# Side-chain replacements in a minibinder against an ABM domain-containing protein

The surface that the binder covers on this ABM domain-containing protein is largely helical, mixing aromatic rings, proline and methionine with charged side chains. The binder, an 84-residue minibinder, meets it with its second and third helices.

Target sequence: MAVKAYLEITMQIPAENRKAAAKVYSDYRKPFLETIPGAESKALLVRDEDVQVLHGFDSIEHAEDYLKSEMFTKHVFPCLKPTWTADPEVRIFSVVG

Starting binder: DEEVFRAIRRILDGSRRYYRRMRDRVGSLSRGDIRRLNRIWEIIEETIARYEERFGDDPDYAELKSGLFIVYFSIILLLERAAQ

Structure prediction before any mutation:
Amino acid sequence: MAVKAYLEITMQIPAENRKAAAKVYSDYRKPFLETIPGAESKALLVRDEDVQVLHGFDSIEHAEDYLKSEMFTKHVFPCLKPTWTADPEVRIFSVVG
Amino acid sequence: DEEVFRAIRRILDGSRRYYRRMRDRVGSLSRGDIRRLNRIWEIIEETIARYEERFGDDPDYAELKSGLFIVYFSIILLLERAAQ
Repeated sequence: MAVKAYLEITMQIPAENRKAAAKVYSDYRKPFLETIPGAESKALLVRDEDVQVLHGFDSIEHAEDYLKSEMFTKHVFPCLKPTWTADPEVRIFSVVG
Repeated sequence: DEEVFRAIRRILDGSRRYYRRMRDRVGSLSRGDIRRLNRIWEIIEETIARYEERFGDDPDYAELKSGLFIVYFSIILLLERAAQ
């Protein structure tokens, strides 16, 4: 119901690869929201330095489960991998406020 | 290329209807039901593989692909539950 956890995946994606990364985000946004247990929100955040996908979940456990899911491991991650220049930073936060 | 999008729509609509029928019976799926769910899963993969290069940037295709993926990942979750 309410977002209780955020999963942040931050990627170093050069300008020439940003369109391809955005397509991956767009292809999987609705499937994520509609099928991933506990999924509450998804946003693509962009600045000159990097790109972040911000995922809202109803629990930390569901955020951790997503990282092991077929969608992430077999689809999203492999499609994003060619777009980045360094391993992504993956962080999970509890919401306290 | 409206004919292609209409064909993809038929696959999507048929897959949705079958998935919903099986979801409603998730506690009692037969081996045949499971085989058919796996076949639908494969058809969705094949459909995307066939048309992605040609239509990957078309907004109407993107909407159909999103629907196909929703069914695809819904089936995966249903099959995981059935395997318990």

All structures and binding effects here are computed, and none is measured. Each trial makes one replacement in the working design, the best binder so far, and is judged against it.

## Phenylalanine 73 to leucine

Changing phenylalanine 73 to leucine makes predicted affinity fall sharply. On helix 3, the ring rests against the target's Tyr28, Thr35, Met71 and His75. With leucine no reliable binding mode emerges, perhaps because it cannot fill that space.

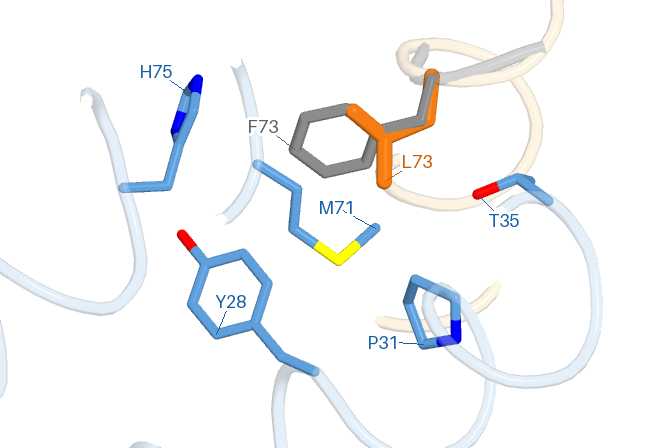
Phenylalanine 73 (gray) to leucine (orange), overlaid on the earlier pose, with target Tyr28, Thr35, Met71 and His75 in blue. Throughout, dashed lines are the polar contacts of just the one model drawn; the text follows the consensus of the predictions, so the two can differ.

## Glutamate 52 to alanine

Glutamate 52 to alanine comes out far behind in the prediction. This helix 2 glutamate forms a salt bridge with target Lys23, although it also lies near target Asp27. The alanine variant cannot be placed confidently, suggesting that the attraction outweighs the repulsion.

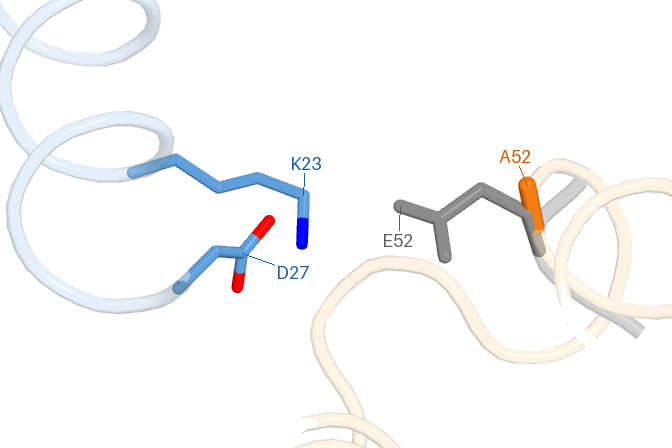
Glutamate 52 to alanine, beside target Lys23 and Asp27.

## Isoleucine 70 to lysine

With isoleucine 70 to lysine, the modelled interface deteriorates badly. Isoleucine reaches from helix 3 to the target's Lys30, Pro31 and Glu34. Lysine leaves the pose uncertain, probably because a flexible, charged chain substitutes poorly for compact hydrophobic packing.

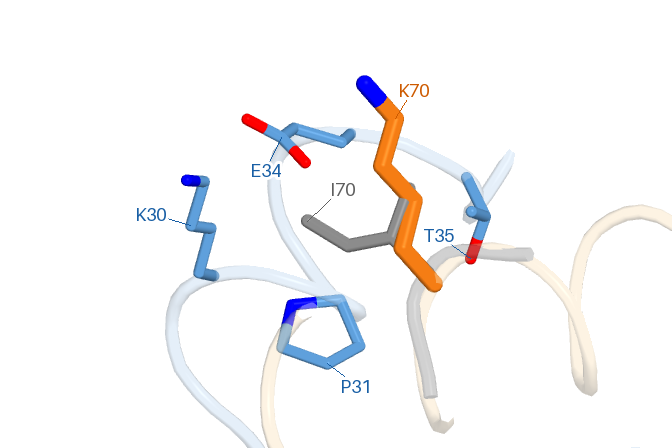
Isoleucine 70 to lysine, with target Lys30, Pro31 and Glu34.

## Glutamate 52 to lysine

Glutamate 52 to lysine is predicted to destabilize the complex severely. Reversing the charge removes the partner of target Lys23, and no dependable pose remains. Any attraction to target Asp27 apparently fails to compensate.

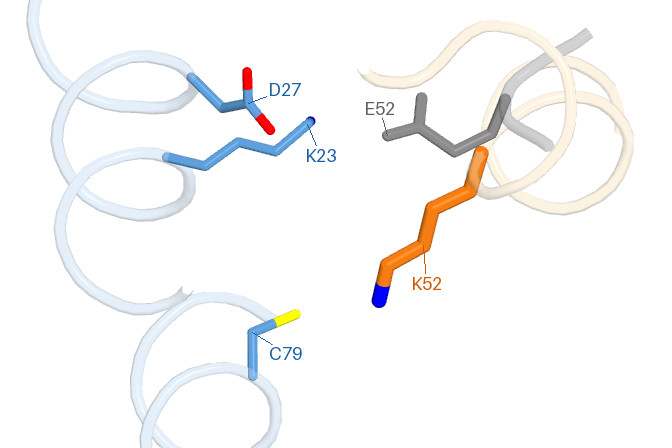
Glutamate 52 to lysine, with target Lys23, Asp27 and Cys79.

## Phenylalanine 69 to isoleucine

Phenylalanine 69 to isoleucine leaves computed binding about level. Isoleucine keeps this helix 3 position against target Tyr28 and Pro31 and adds Asp27, while binder Ile76 loses touch with target Glu70. The ring seems dispensable, but the working design is unchanged.

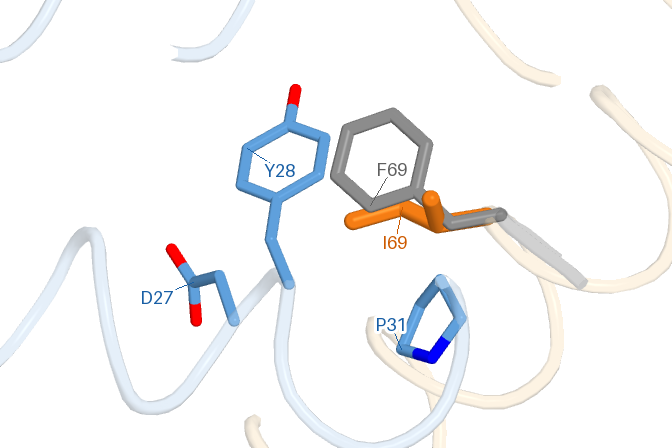
Phenylalanine 69 to isoleucine, with target Asp27, Tyr28 and Pro31.

## Lysine 65 to histidine

Computed binding goes down steeply with lysine 65 to histidine. The helix 3 lysine lies along target Asp27 and forms a salt bridge with it, despite target Lys23 nearby. Histidine, shorter and mostly neutral, presumably cannot do this, and the binder's placement becomes unreliable.

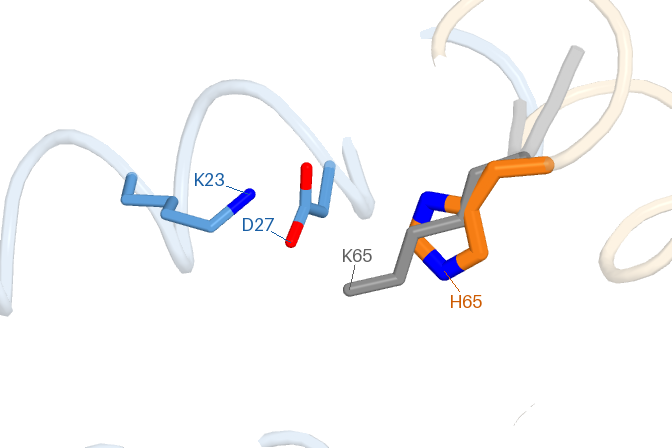
Lysine 65 to histidine, beside target Lys23 and Asp27.

## Tyrosine 72 to leucine

Tyrosine 72 to leucine comes out ahead in the prediction and enters the working design. On helix 3, tyrosine leans on target His75, which leucine only grazes. Binder Trp41 now meets target Glu70, though these contacts do not clearly explain the gain.

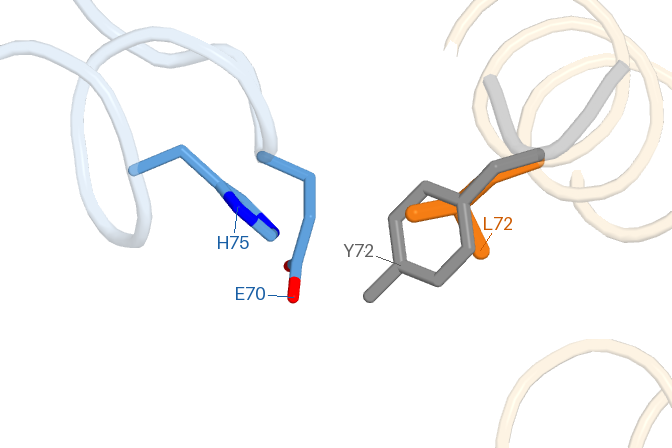
Tyrosine 72 to leucine, with target Glu70 and His75.

## Isoleucine 70 to tyrosine

Isoleucine 70 to tyrosine makes predicted affinity fall a long way. The fit against target Lys30, Pro31 and Glu34 gives way to an uncertain pose. A long, flat ring may be the wrong shape here.

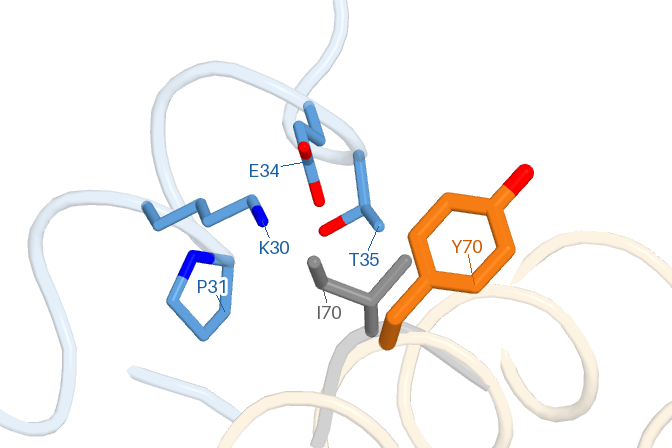
Isoleucine 70 to tyrosine, with target Lys30, Pro31 and Glu34.

## Lysine 65 to alanine

The modelled interface deteriorates greatly with lysine 65 to alanine. Alanine offers target Asp27 neither charge nor reach, and no convincing complex appears. Together with histidine, this suggests that the lysine's own interactions matter.

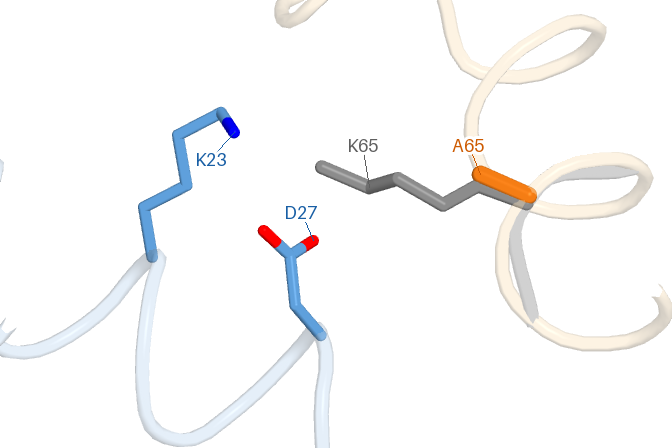
Lysine 65 to alanine, overlaid on the earlier pose, with target Lys23 and Asp27.

## Isoleucine 70 to alanine

Isoleucine 70 to alanine comes out far behind in the prediction. A methyl group probably cannot cover the target's Lys30, Pro31 and Glu34 as isoleucine does, and the binder has no well-defined position.

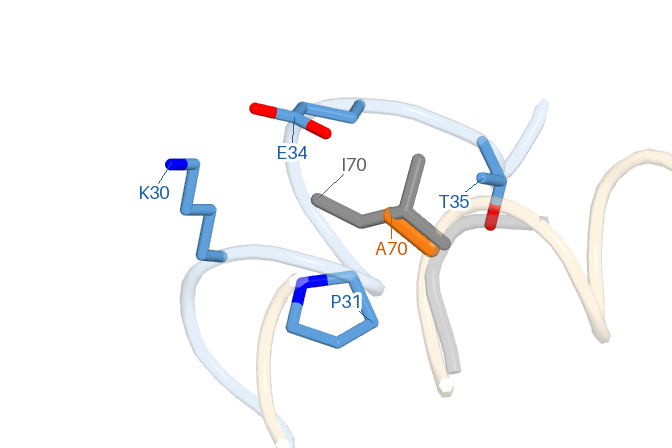
Isoleucine 70 to alanine, with target Lys30, Pro31 and Glu34.

## Tryptophan 41 to lysine

With tryptophan 41 to lysine, predicted affinity rises sharply. On helix 2, tryptophan merely rests against target Glu70, whereas lysine forms a salt bridge with it. Giving that carboxylate an opposite charge is the likely benefit. Lys41 joins Leu72 in the working design.

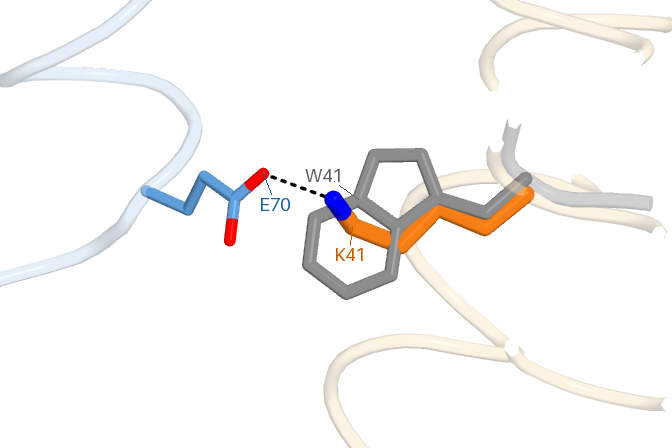
Tryptophan 41 to lysine, beside target Glu70.

## Phenylalanine 69 to valine

Phenylalanine 69 to valine is predicted to destabilize the complex strongly. Valine still touches target Tyr28 and Pro31, but binder Ile70 loses target Glu34, and binder Phe73 trades target Tyr28 for Glu70. Valine may be too small to keep its neighbours seated.

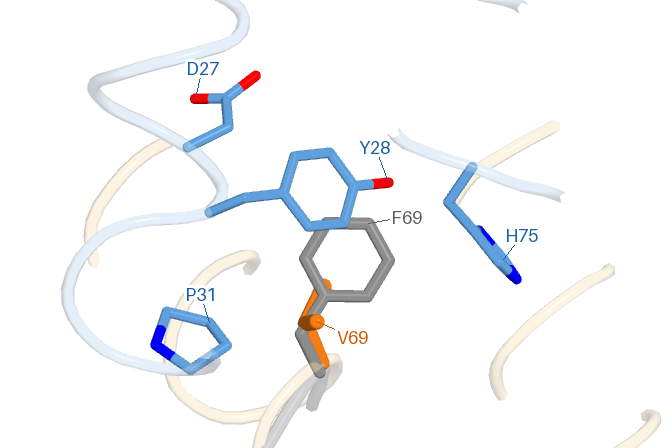
Phenylalanine 69 to valine, with target Asp27, Tyr28, Pro31 and His75.

## Isoleucine 70 to lysine, alongside Lys41 and Leu72

When isoleucine 70 to lysine is tried in the current working design, computed binding again goes down steeply. This time there is a pose to inspect: lysine keeps target Glu34 but loses Lys30 and Pro31, which supports lost packing as the cause.

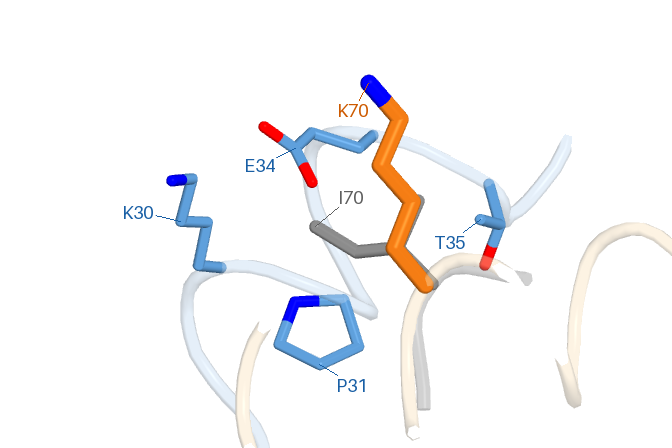
Isoleucine 70 to lysine, with target Lys30, Pro31, Glu34 and Thr35.

## Leucine 72 to tyrosine

Returning leucine 72 to tyrosine leaves predicted affinity essentially unchanged. Tyrosine lies against target His75 and hydrogen bonds to target Glu70. Meanwhile binder Lys41 loses its salt bridge, binder Glu45 no longer sits near that like-charged glutamate, and binder Leu77 leaves target Pro37. These gains and losses may cancel, and Leu72 stays.

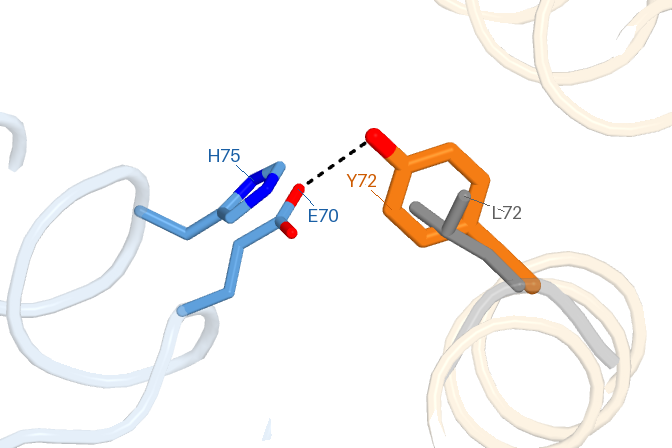
Leucine 72 to tyrosine, with target Glu70 and His75.

## Isoleucine 76 to arginine

Isoleucine 76 to arginine comes out behind in the prediction. Arginine keeps this helix 3 contact with target Glu70 and adds a salt bridge. Binder Phe73 also reaches that glutamate, while binder Leu77 loses target Pro37. With Lys41 already present, another positive charge may add too little to justify losing a hydrophobic side chain.

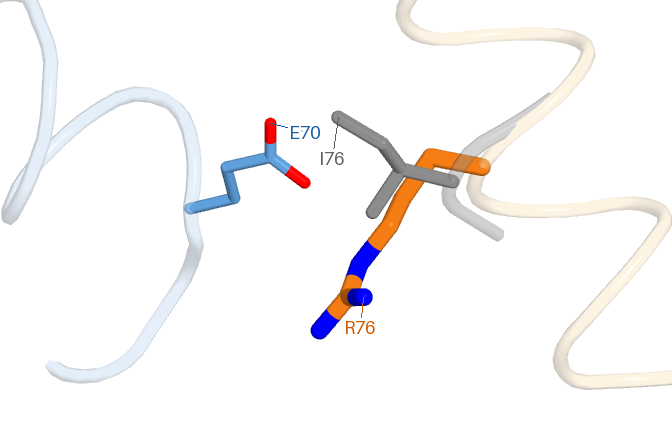
Isoleucine 76 to arginine, beside target Glu70.

## Phenylalanine 69 to leucine

The modelled interface improves with phenylalanine 69 to leucine, and the replacement is carried forward. Both side chains contact target Tyr28 and Pro31, so the contacts alone give no reason. Leucine may fit more comfortably than phenylalanine or isoleucine while retaining bulk that valine lacks.

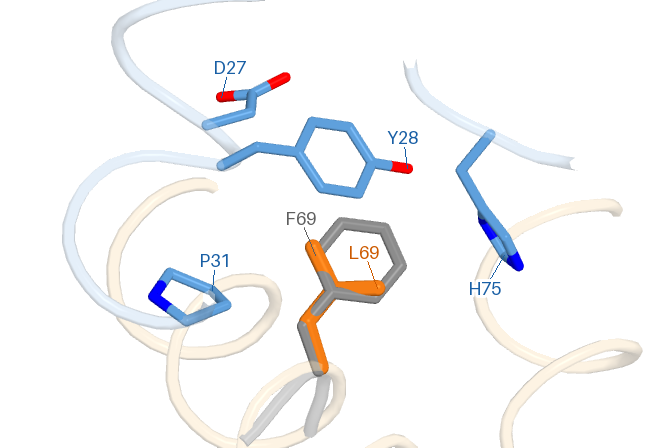
Phenylalanine 69 to leucine, with target Asp27, Tyr28, Pro31 and His75.

## Phenylalanine 73 to methionine

On changing phenylalanine 73 to methionine, computed binding goes down. Methionine holds target Thr35 and Met71 but gives up Tyr28 and His75, while binder Leu77 picks up target Thr35. Losing the aromatic partners is the probable cost.

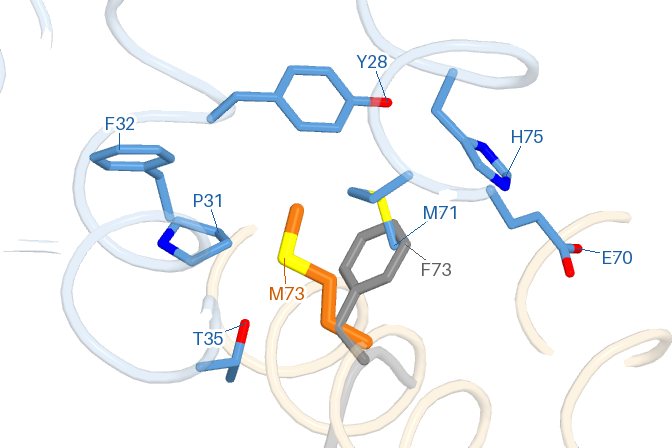
Phenylalanine 73 to methionine, with target Tyr28, Thr35, Met71 and His75.

## Phenylalanine 73 to tryptophan

Predicted affinity falls heavily with phenylalanine 73 to tryptophan. Where phenylalanine nestles among target Tyr28, Thr35, Met71 and His75, tryptophan yields no trustworthy pose. Its ring system is plausibly too large.

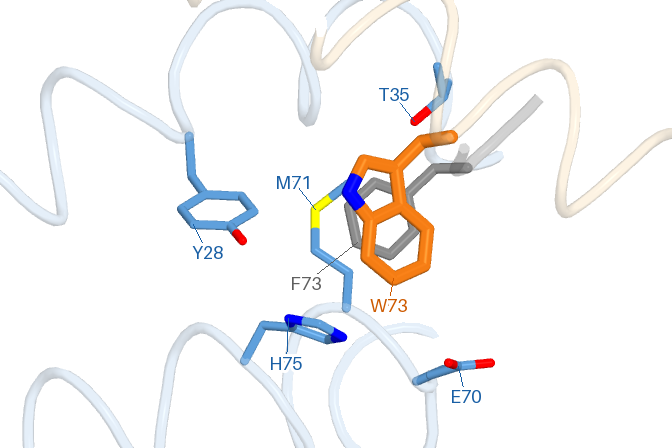
Phenylalanine 73 to tryptophan, with target Tyr28, Thr35, Met71 and His75.

## Leucine 77 to arginine

Leucine 77 to arginine makes little difference to computed binding. The helix 3 leucine only brushes target Thr35 and Pro37, and arginine settles against the proline, in a loop. The position looks peripheral, and leucine is retained.

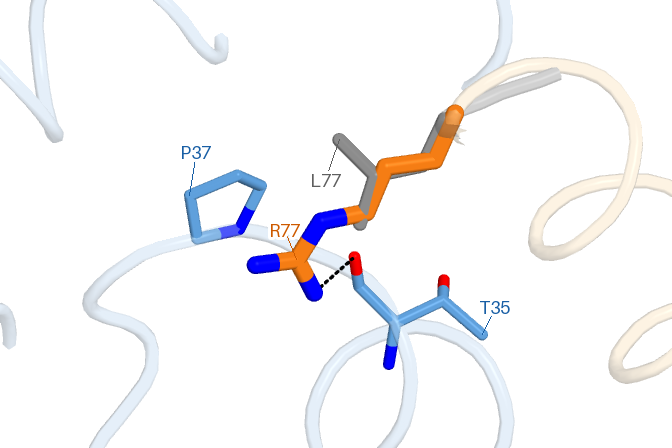
Leucine 77 to arginine, with target Thr35 and Pro37.

## The resulting design

The best design combines tyrosine 72 to leucine, tryptophan 41 to lysine and phenylalanine 69 to leucine. It comes out far ahead of the start in the prediction, with a confidently modelled interface.

Final binder: DEEVFRAIRRILDGSRRYYRRMRDRVGSLSRGDIRRLNRIKEIIEETIARYEERFGDDPDYAELKSGLLIVLFSIILLLERAAQ

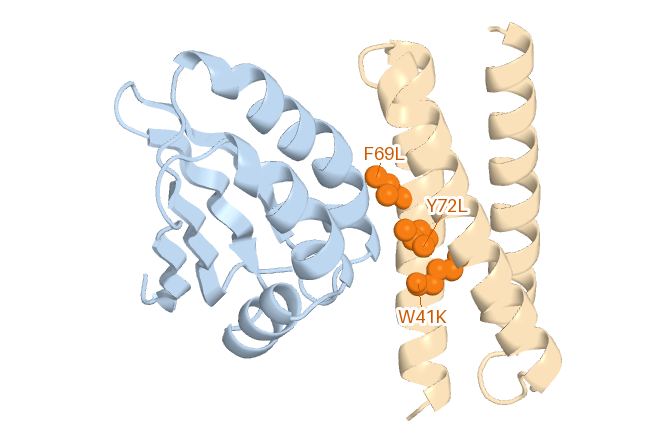
The whole complex, with the target pale blue, the binder pale orange and the side chains that differ from the start as orange spheres.

## What this target wants from a binder

The predictions favor a closely sized hydrophobic face on helix 3. Binder position 73 does best with phenylalanine, spanning target Tyr28, Thr35, Met71 and His75. Methionine is poorer there, and leucine and tryptophan much poorer. Position 70 favors isoleucine against target Lys30 and Pro31, well above alanine, tyrosine or lysine. Position 69, over target Tyr28 and Pro31, prefers leucine and tolerates phenylalanine or isoleucine, but not valine.

Around that face, the predictions favor complementary charges: binder Lys41 with target Glu70, binder Glu52 with target Lys23, and binder Lys65 with target Asp27. They argue against removing the charges at 52 and 65, even though like charges lie nearby, and against exchanging binder Ile76 for arginine to gain an extra salt bridge. There is more latitude at position 77, which accepts leucine or arginine, and at position 72, where leucine and tyrosine fare alike once Lys41 is in place.